Q: The target is a bacterial exonuclease domain-containing protein, possibly just one domain of it: MKNFVAIDFETANYEPTSICSVGLVVVRGGEITQRMHRLVCPEPDYYIRRFSEQVHGIYPADTCGAPTFDAVWSEIVPWVEGLPFVAHNKAFDERVLRAACRMYGIDYTYGTFLCTLRQARRVIPRTSIANYRLPTVCAYLGIPFDRHHYALADAEGCARIALRLWGDEE

The starting design is an 82-residue minibinder: NEEYEEANYEFLEKLADRIEYIAENSDMDEEILDKLVDELYEIVDELAVELRKAKPKKVQEIRKRYAEKFEEAIEKYKKLSQ

Modelled complex:
């Protein structure tokens, strides 16, 4: 797989519309061609303290002046149009994307949304790996990774996993 | 108040962790597993909204109802995978 967008969302709370950051890595011709990180004003605009303090380090002060998801997404679309999406445990990110698009009336059609967690389960024997979490799969493949829960770092880890685990698929 | 809010977040966290565990470790057929995981996230999403709106005295009823929905979804998809 040589042409795709790895994407990662962080959320402020348990509501699926509450995106507070987006990280994406565009891969074209098997090479990373674009890296993008954007803060997003979440909706509803409240933060679970544990998420800020123990997960992603994003606080209300960071996002109070940030654009809403619709503005951020309109900026992102030209870079990702026509490419399949990839995420680690895509069920989370696909759900969040759909919920945010529905909230803001965005009619965005993506083709394929692929999952590096599922692919890792297919191709890495369970006995060879402690678990299939993003940092563990990165370590297994020799991919440097040290900022888990930073959306751009997570997206880049995911992109590099995808390049390793799907081979030369087009 | 803070006490029941924290207990609500712990409950939601426990369910979200179970979804990730199921997605990582289940031996169900992958298509069936994908549908189960999607449905479990929908249950947790709805629960989060309901808990935010709920008065304190309704919280335990809501948690019980959604825990039952969660377990019923797991059982439904286990039967489909057999």
């Amino acid at each position: 797989m040589k042409n795709f967008v790895a994407i990662d969302f962080e959320t402020a709370n348990y509501e699926p519309t509450s995106i507070c950051s987006v990280g994406l890595v565009v891969v074209r011709g098997g090479e990373i061609t674009q890296r993008m990180h954007r803060l997003v004003c979440p909706e509803p605009d409240y933060y679970i303290r544990r998420f800020s303090e123990q997960v992603h380090g994003i606080y209300p002060a960071d996002t109070c002046g940030a654009p809403t998801f619709d503005a951020v997404w309109s900026e992102i679309v030209p870079w990702v149009e026509g490419l399949p999406f990839v995420a680690h445990n895509k069920a989370f990110d696909e759900r969040v994307l759909r919920a945010a698009c529905r909230m803001y009336g965005i009619d965005y059609t993506y083709g394929t949304f692929l999952c590096t967690l599922r692919q890792a389960r297919r191709v890495i024997p369970r006995t060879s790996i402690a678990n299939y979490r993003l940092p563990t799969v990165c370590a297994y493949l020799g991919i440097p990774f040290d900022r888990h829960h930073y959306a751009l770092a997570d997206a880049e880890g995911c992109a590099r996993i995808a390049l390793r685990l799907w081979g030369d698929e087009e | 108040n803070e006490e029941y809010e924290e207990a609500n977040y712990e409950f939601l966290e426990k369910l979200a962790d179970r979804i990730e565990y199921i997605a990582e470790n289940s031996d169900m057929d992958e298509e069936i597993l994908d549908k189960l995981v999607d449905e479990l996230y929908e249950i947790v999403d709805e629960l989060a909204v309901e808990l935010r709106k709920a008065k304190p005295k309704k919280v335990q009823e809501i948690r019980k109802r959604y825990a039952e929905k969660f377990e019923e979804a797991i059982e439904k998809y286990k039967k489909l995978s057999q």

Where does it sit?

A: Against a surface formed by the target's helices and loops. Every structure and binding verdict here comes from computation, not experiment. Each design edits the best so far, called the reference, which is initially the starting sequence.

Q: Leu33, in the binder's second helix, grazes target Arg121. What would you expect isoleucine in its place to do to binding?

A: Weaken it greatly, by the prediction. Isoleucine rests against target Arg118, but elsewhere the binder loses a backbone hydrogen bond to target Arg121 and some packing with Glu15 and Tyr46. Branching near the backbone may shift how the helices sit.

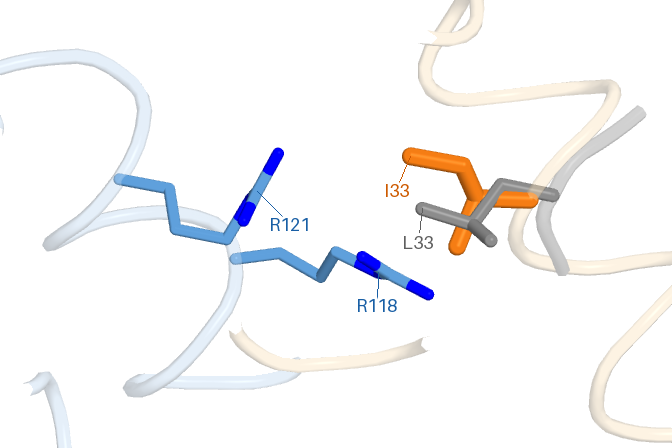
Isoleucine (orange) in place of binder Leu33 (gray), with target Arg118 and Arg121 in blue. Dashes in these pictures mark polar contacts in a single prediction; the text goes by what most predictions agree on, which may be fewer bonds.

Q: Glu13, in the binder's first helix, lies against target Arg50 in a salt bridge. Give me a call on asparagine in its place: keep, cut, or indifferent?

A: Cut; predicted binding is far worse. No reliable bound arrangement emerges, possibly because the shorter, neutral side chain cannot supply that charge pairing.

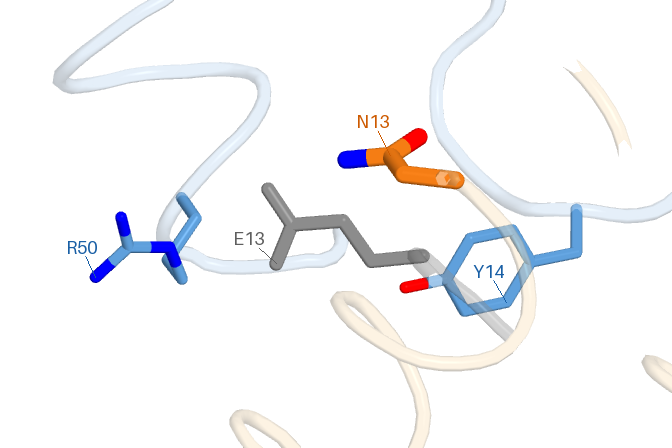
Asparagine in place of binder Glu13, with target Tyr14 and Arg50.

Q: Arg52, in the binder's second helix, touches target Tyr46 and forms a salt bridge with Glu15. Is complex formation favoured or disfavoured by histidine in its place?

A: Strongly disfavoured, as modelled. Histidine retains only the Tyr46 contact, probably lacking the reach and charge for Glu15.

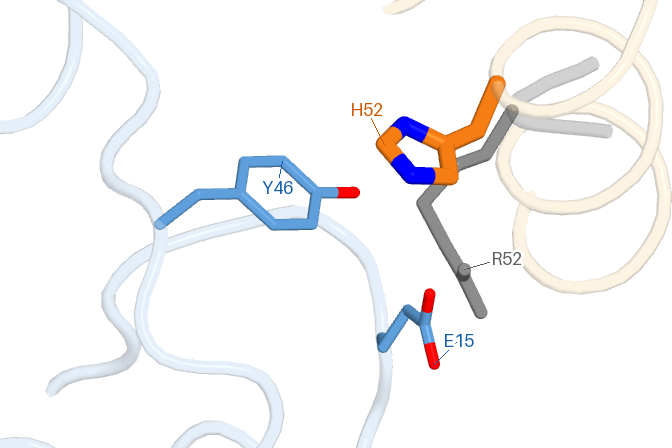
Histidine in place of binder Arg52, with target Glu15 and Tyr46.

Q: Asn25, ending the binder's first helix, brushes target Arg121 and Arg126. What should phenylalanine in its place do to binding?

A: It is predicted to strengthen it, and this design becomes the reference. Phenylalanine lies against target Arg126, Asn131 and Tyr132, with a backbone hydrogen bond to Arg126. The broad ring plausibly covers surface that asparagine leaves open.

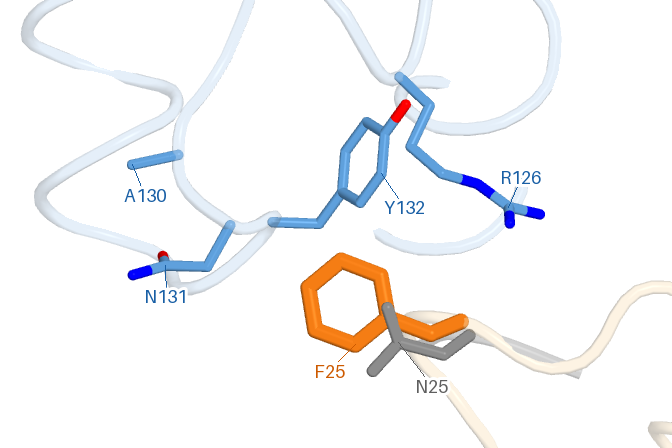
Phenylalanine in place of binder Asn25, with target Arg126, Asn131 and Tyr132.

Q: Given that ring's contacts, what is your call on leucine in place of binder Phe25?

A: Cut; computed binding worsens. The backbone bond to target Arg126 survives, but the packing goes, as do binder Glu24's hydrogen bonds to the backbone of target Tyr132 and Arg133. Binder Glu30 gains a salt bridge to target Arg121. Hydrophobicity alone seems not to replace the ring.

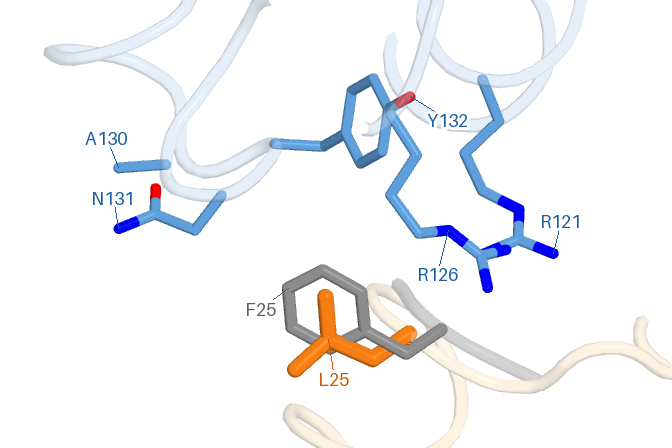
Leucine in place of binder Phe25, with target Arg121, Arg126, Asn131 and Tyr132.

Q: Tyr41, in the binder's second helix, hydrogen-bonds to target Asn89 and nestles against Ala91, Phe92 and Arg95. Does arginine in its place favour or disfavour the complex?

A: It heavily disfavours it in the prediction, which leaves the binder's placement uncertain. A flexible positive chain probably suits neither the nonpolar patch nor neighbouring Arg95.

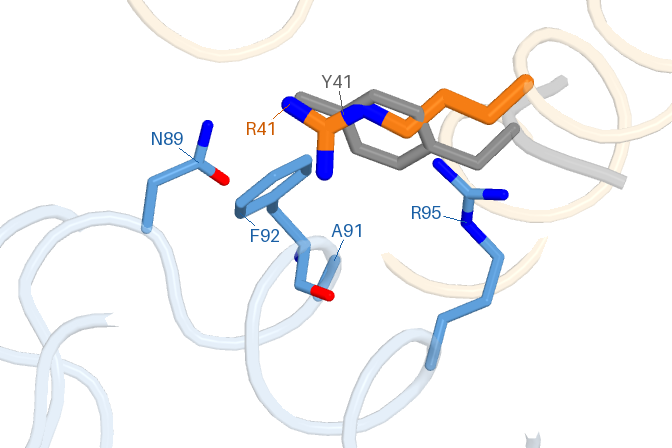
Arginine in place of binder Tyr41, with target Asn89, Ala91, Phe92 and Arg95.

Q: On that same patch, how would histidine in place of binder Tyr41 affect binding?

A: Expect it to weaken. Histidine still meets target Ala91 and Arg95, but loses Phe92 and the hydrogen bond to Asn89. A smaller ring apparently does only part of tyrosine's job.

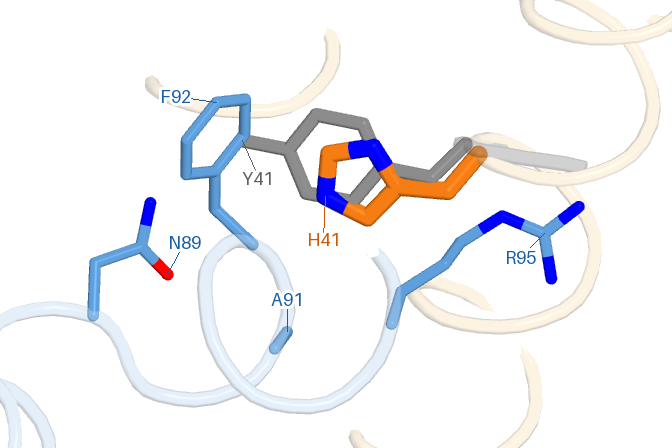
Histidine in place of binder Tyr41, with target Asn89, Ala91, Phe92 and Arg95.

Q: Asp38, in the binder's second helix, scarcely reaches target Ala91. Glutamate in its place: keep, cut, or indifferent?

A: Indifferent; predicted binding is about level, so the reference stands. Glutamate finds no lasting partner, suggesting that extra length offers little here.

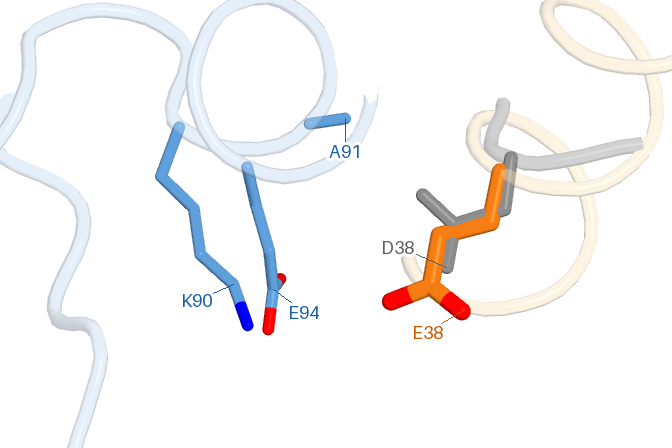
Glutamate in place of binder Asp38, with target Lys90, Ala91 and Glu94.

Q: In this reference, binder Glu13 pairs with target Arg50 and has a backbone hydrogen bond to target Tyr14. Is complex formation favoured by leucine in its place?

A: It is sharply disfavoured, as computed. Leucine leans on Tyr14 but gives up Arg50. Hydrogen bonds to target Arg121 and Asn89 also go, along with some packing against Glu15. As with asparagine, the missing negative charge is a likely cause.

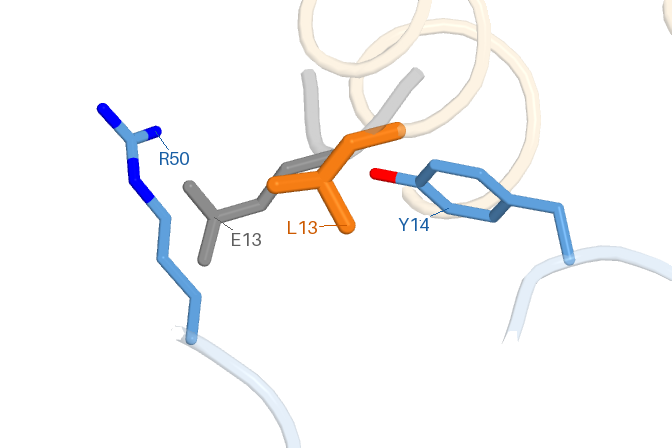
Leucine in place of binder Glu13, with target Tyr14 and Arg50.

Q: Binder Arg52 still engages target Glu15 and Tyr46. What would histidine in its place do now that the binder carries Phe25?

A: Weaken predicted binding again, though less severely. Only the Tyr46 contact remains, which again points to the value of pairing with Glu15.

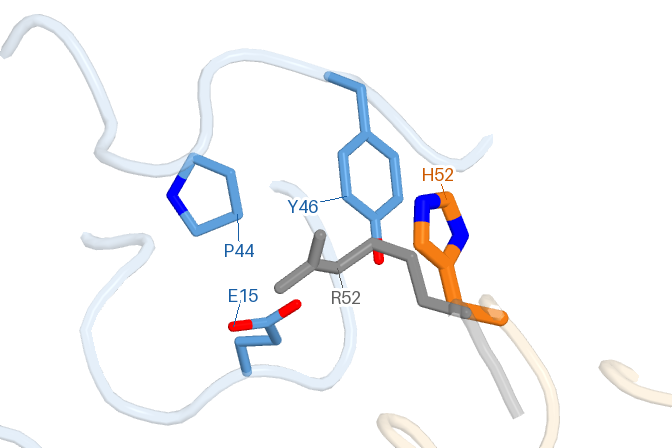
Histidine in place of binder Arg52, with target Glu15, Pro44 and Tyr46.

Q: Glu20, in the binder's first helix, pairs with target Arg133 in the starting design but only skims target Asn89 in the reference. Your call on alanine in its place?

A: Indifferent; modelled binding hardly moves, and Glu20 stays. Alanine makes no consistent contact, and binder Glu24 loses its hydrogen bond to the Arg133 backbone. Position 20 seems to contribute little in this setting.

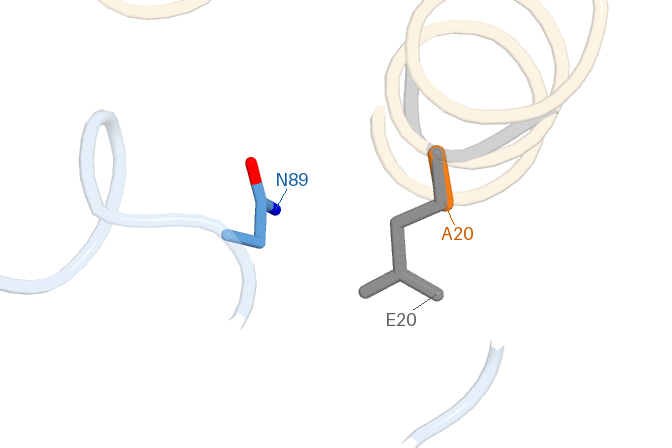
Alanine in place of binder Glu20, with target Asn89.

Q: Leu12, in the binder's first helix, rests on target Tyr14. Is the complex favoured or disfavoured by glycine in its place?

A: Greatly disfavoured, with no dependable docking predicted. Glycine removes the nonpolar side chain and tends to loosen helices, and either effect could be responsible.

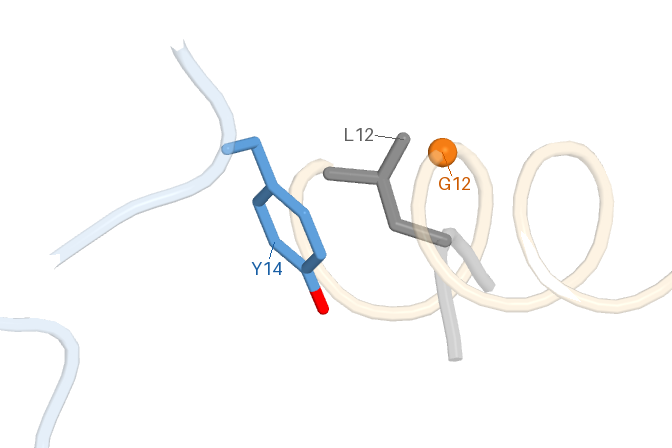
Glycine in place of binder Leu12, with target Tyr14.

Q: Binder Phe25 covers target Arg126, Asn131 and Tyr132. What do you expect from lysine in its place?

A: Weaker predicted binding. Lysine keeps the backbone bond to Arg126 and hydrogen-bonds to the backbone of target Ala130, while binder Glu30 gains a salt bridge to target Arg121. But the ring's packing disappears, as does binder Glu24's bond to the target Arg133 backbone. The new polar contacts apparently cannot compensate.

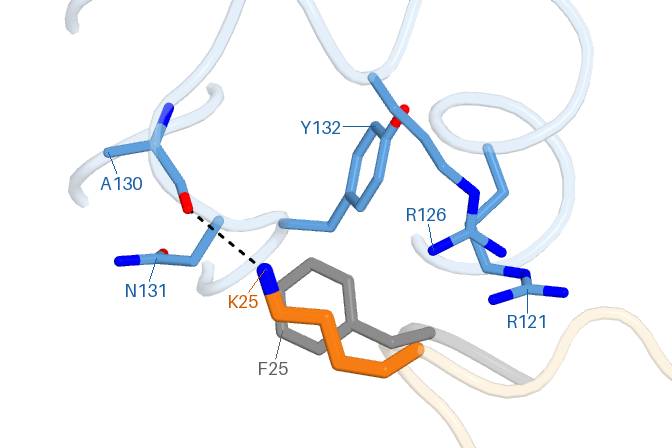
Lysine in place of binder Phe25, with target Arg121, Arg126, Ala130, Asn131 and Tyr132.

Q: Glu24, in the binder's first helix, lies against target Tyr132, hydrogen-bonds to the backbone there and at Arg133, and has a backbone bond to target Arg121. Valine in its place: keep, cut, or indifferent?

A: Cut; computed binding is much worse. Only the packing with Tyr132 persists. Valine's side chain cannot form hydrogen bonds, which probably costs the binder its hold on this loop.

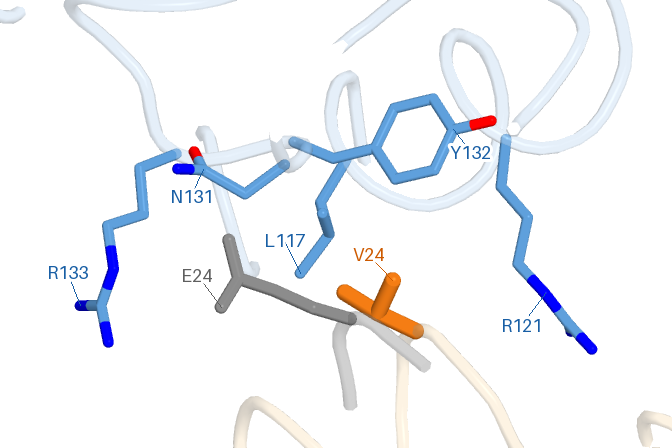
Valine in place of binder Glu24, with target Arg121, Tyr132 and Arg133.

Q: Asp34, in the binder's second helix, forms a salt bridge with target Arg118. Is complex formation favoured or disfavoured by glutamate in its place?

A: Favoured, in the prediction, and this design becomes the reference. Glutamate pairs with target Lys90 as well as Arg118, presumably through its longer reach. Elsewhere, binder Glu6 and Glu30 gain salt bridges to target Arg50 and Arg121 respectively, and binder Ala48 meets target Glu15.

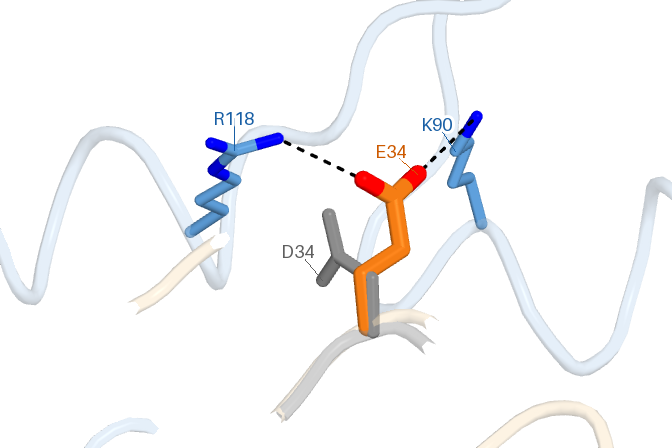
Glutamate in place of binder Asp34, with target Lys90 and Arg118.

Q: Which design is best overall?

A: The one with phenylalanine in place of Asn25 and glutamate in place of Asp34. Its interface is confidently modelled, and its predicted binding is far better than at the start: NEEYEEANYEFLEKLADRIEYIAEFSDMDEEILEKLVDELYEIVDELAVELRKAKPKKVQEIRKRYAEKFEEAIEKYKKLSQ

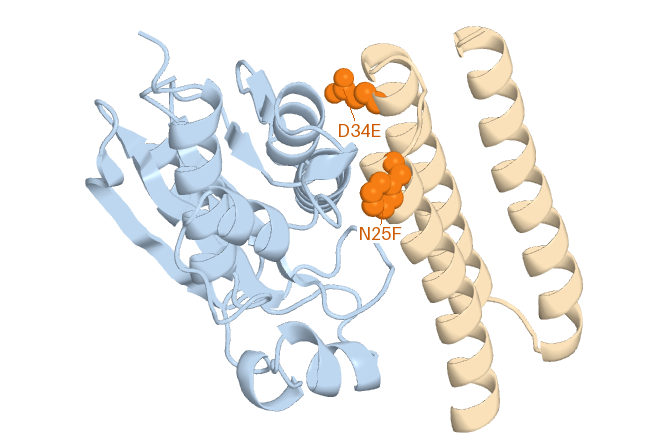
The final complex, with the target pale blue, the binder pale orange, and binder Phe25 and Glu34 as orange spheres.

Q: So what does this target want from a binder?

A: The predictions favour complementary charges with enough reach: binder Glu13 for target Arg50, binder Glu34 for target Lys90 and Arg118, and binder Arg52 for target Glu15. Binder Glu24 adds hydrogen bonds to the target's backbone at Tyr132 and Arg133.

They also favour substantial packing side chains: binder Tyr41 on the patch around target Phe92, binder Phe25 beside target Arg126 and Asn131, and binder Leu12 on target Tyr14.

In the binder, they argue against neutralising Glu13 or Glu24, putting histidine at 52, shrinking or removing the rings at 25 and 41, and placing glycine at 12 or isoleucine at 33. That isoleucine suggests even a position with little target contact can matter, although the edits at binder positions 20 and 38 make little predicted difference.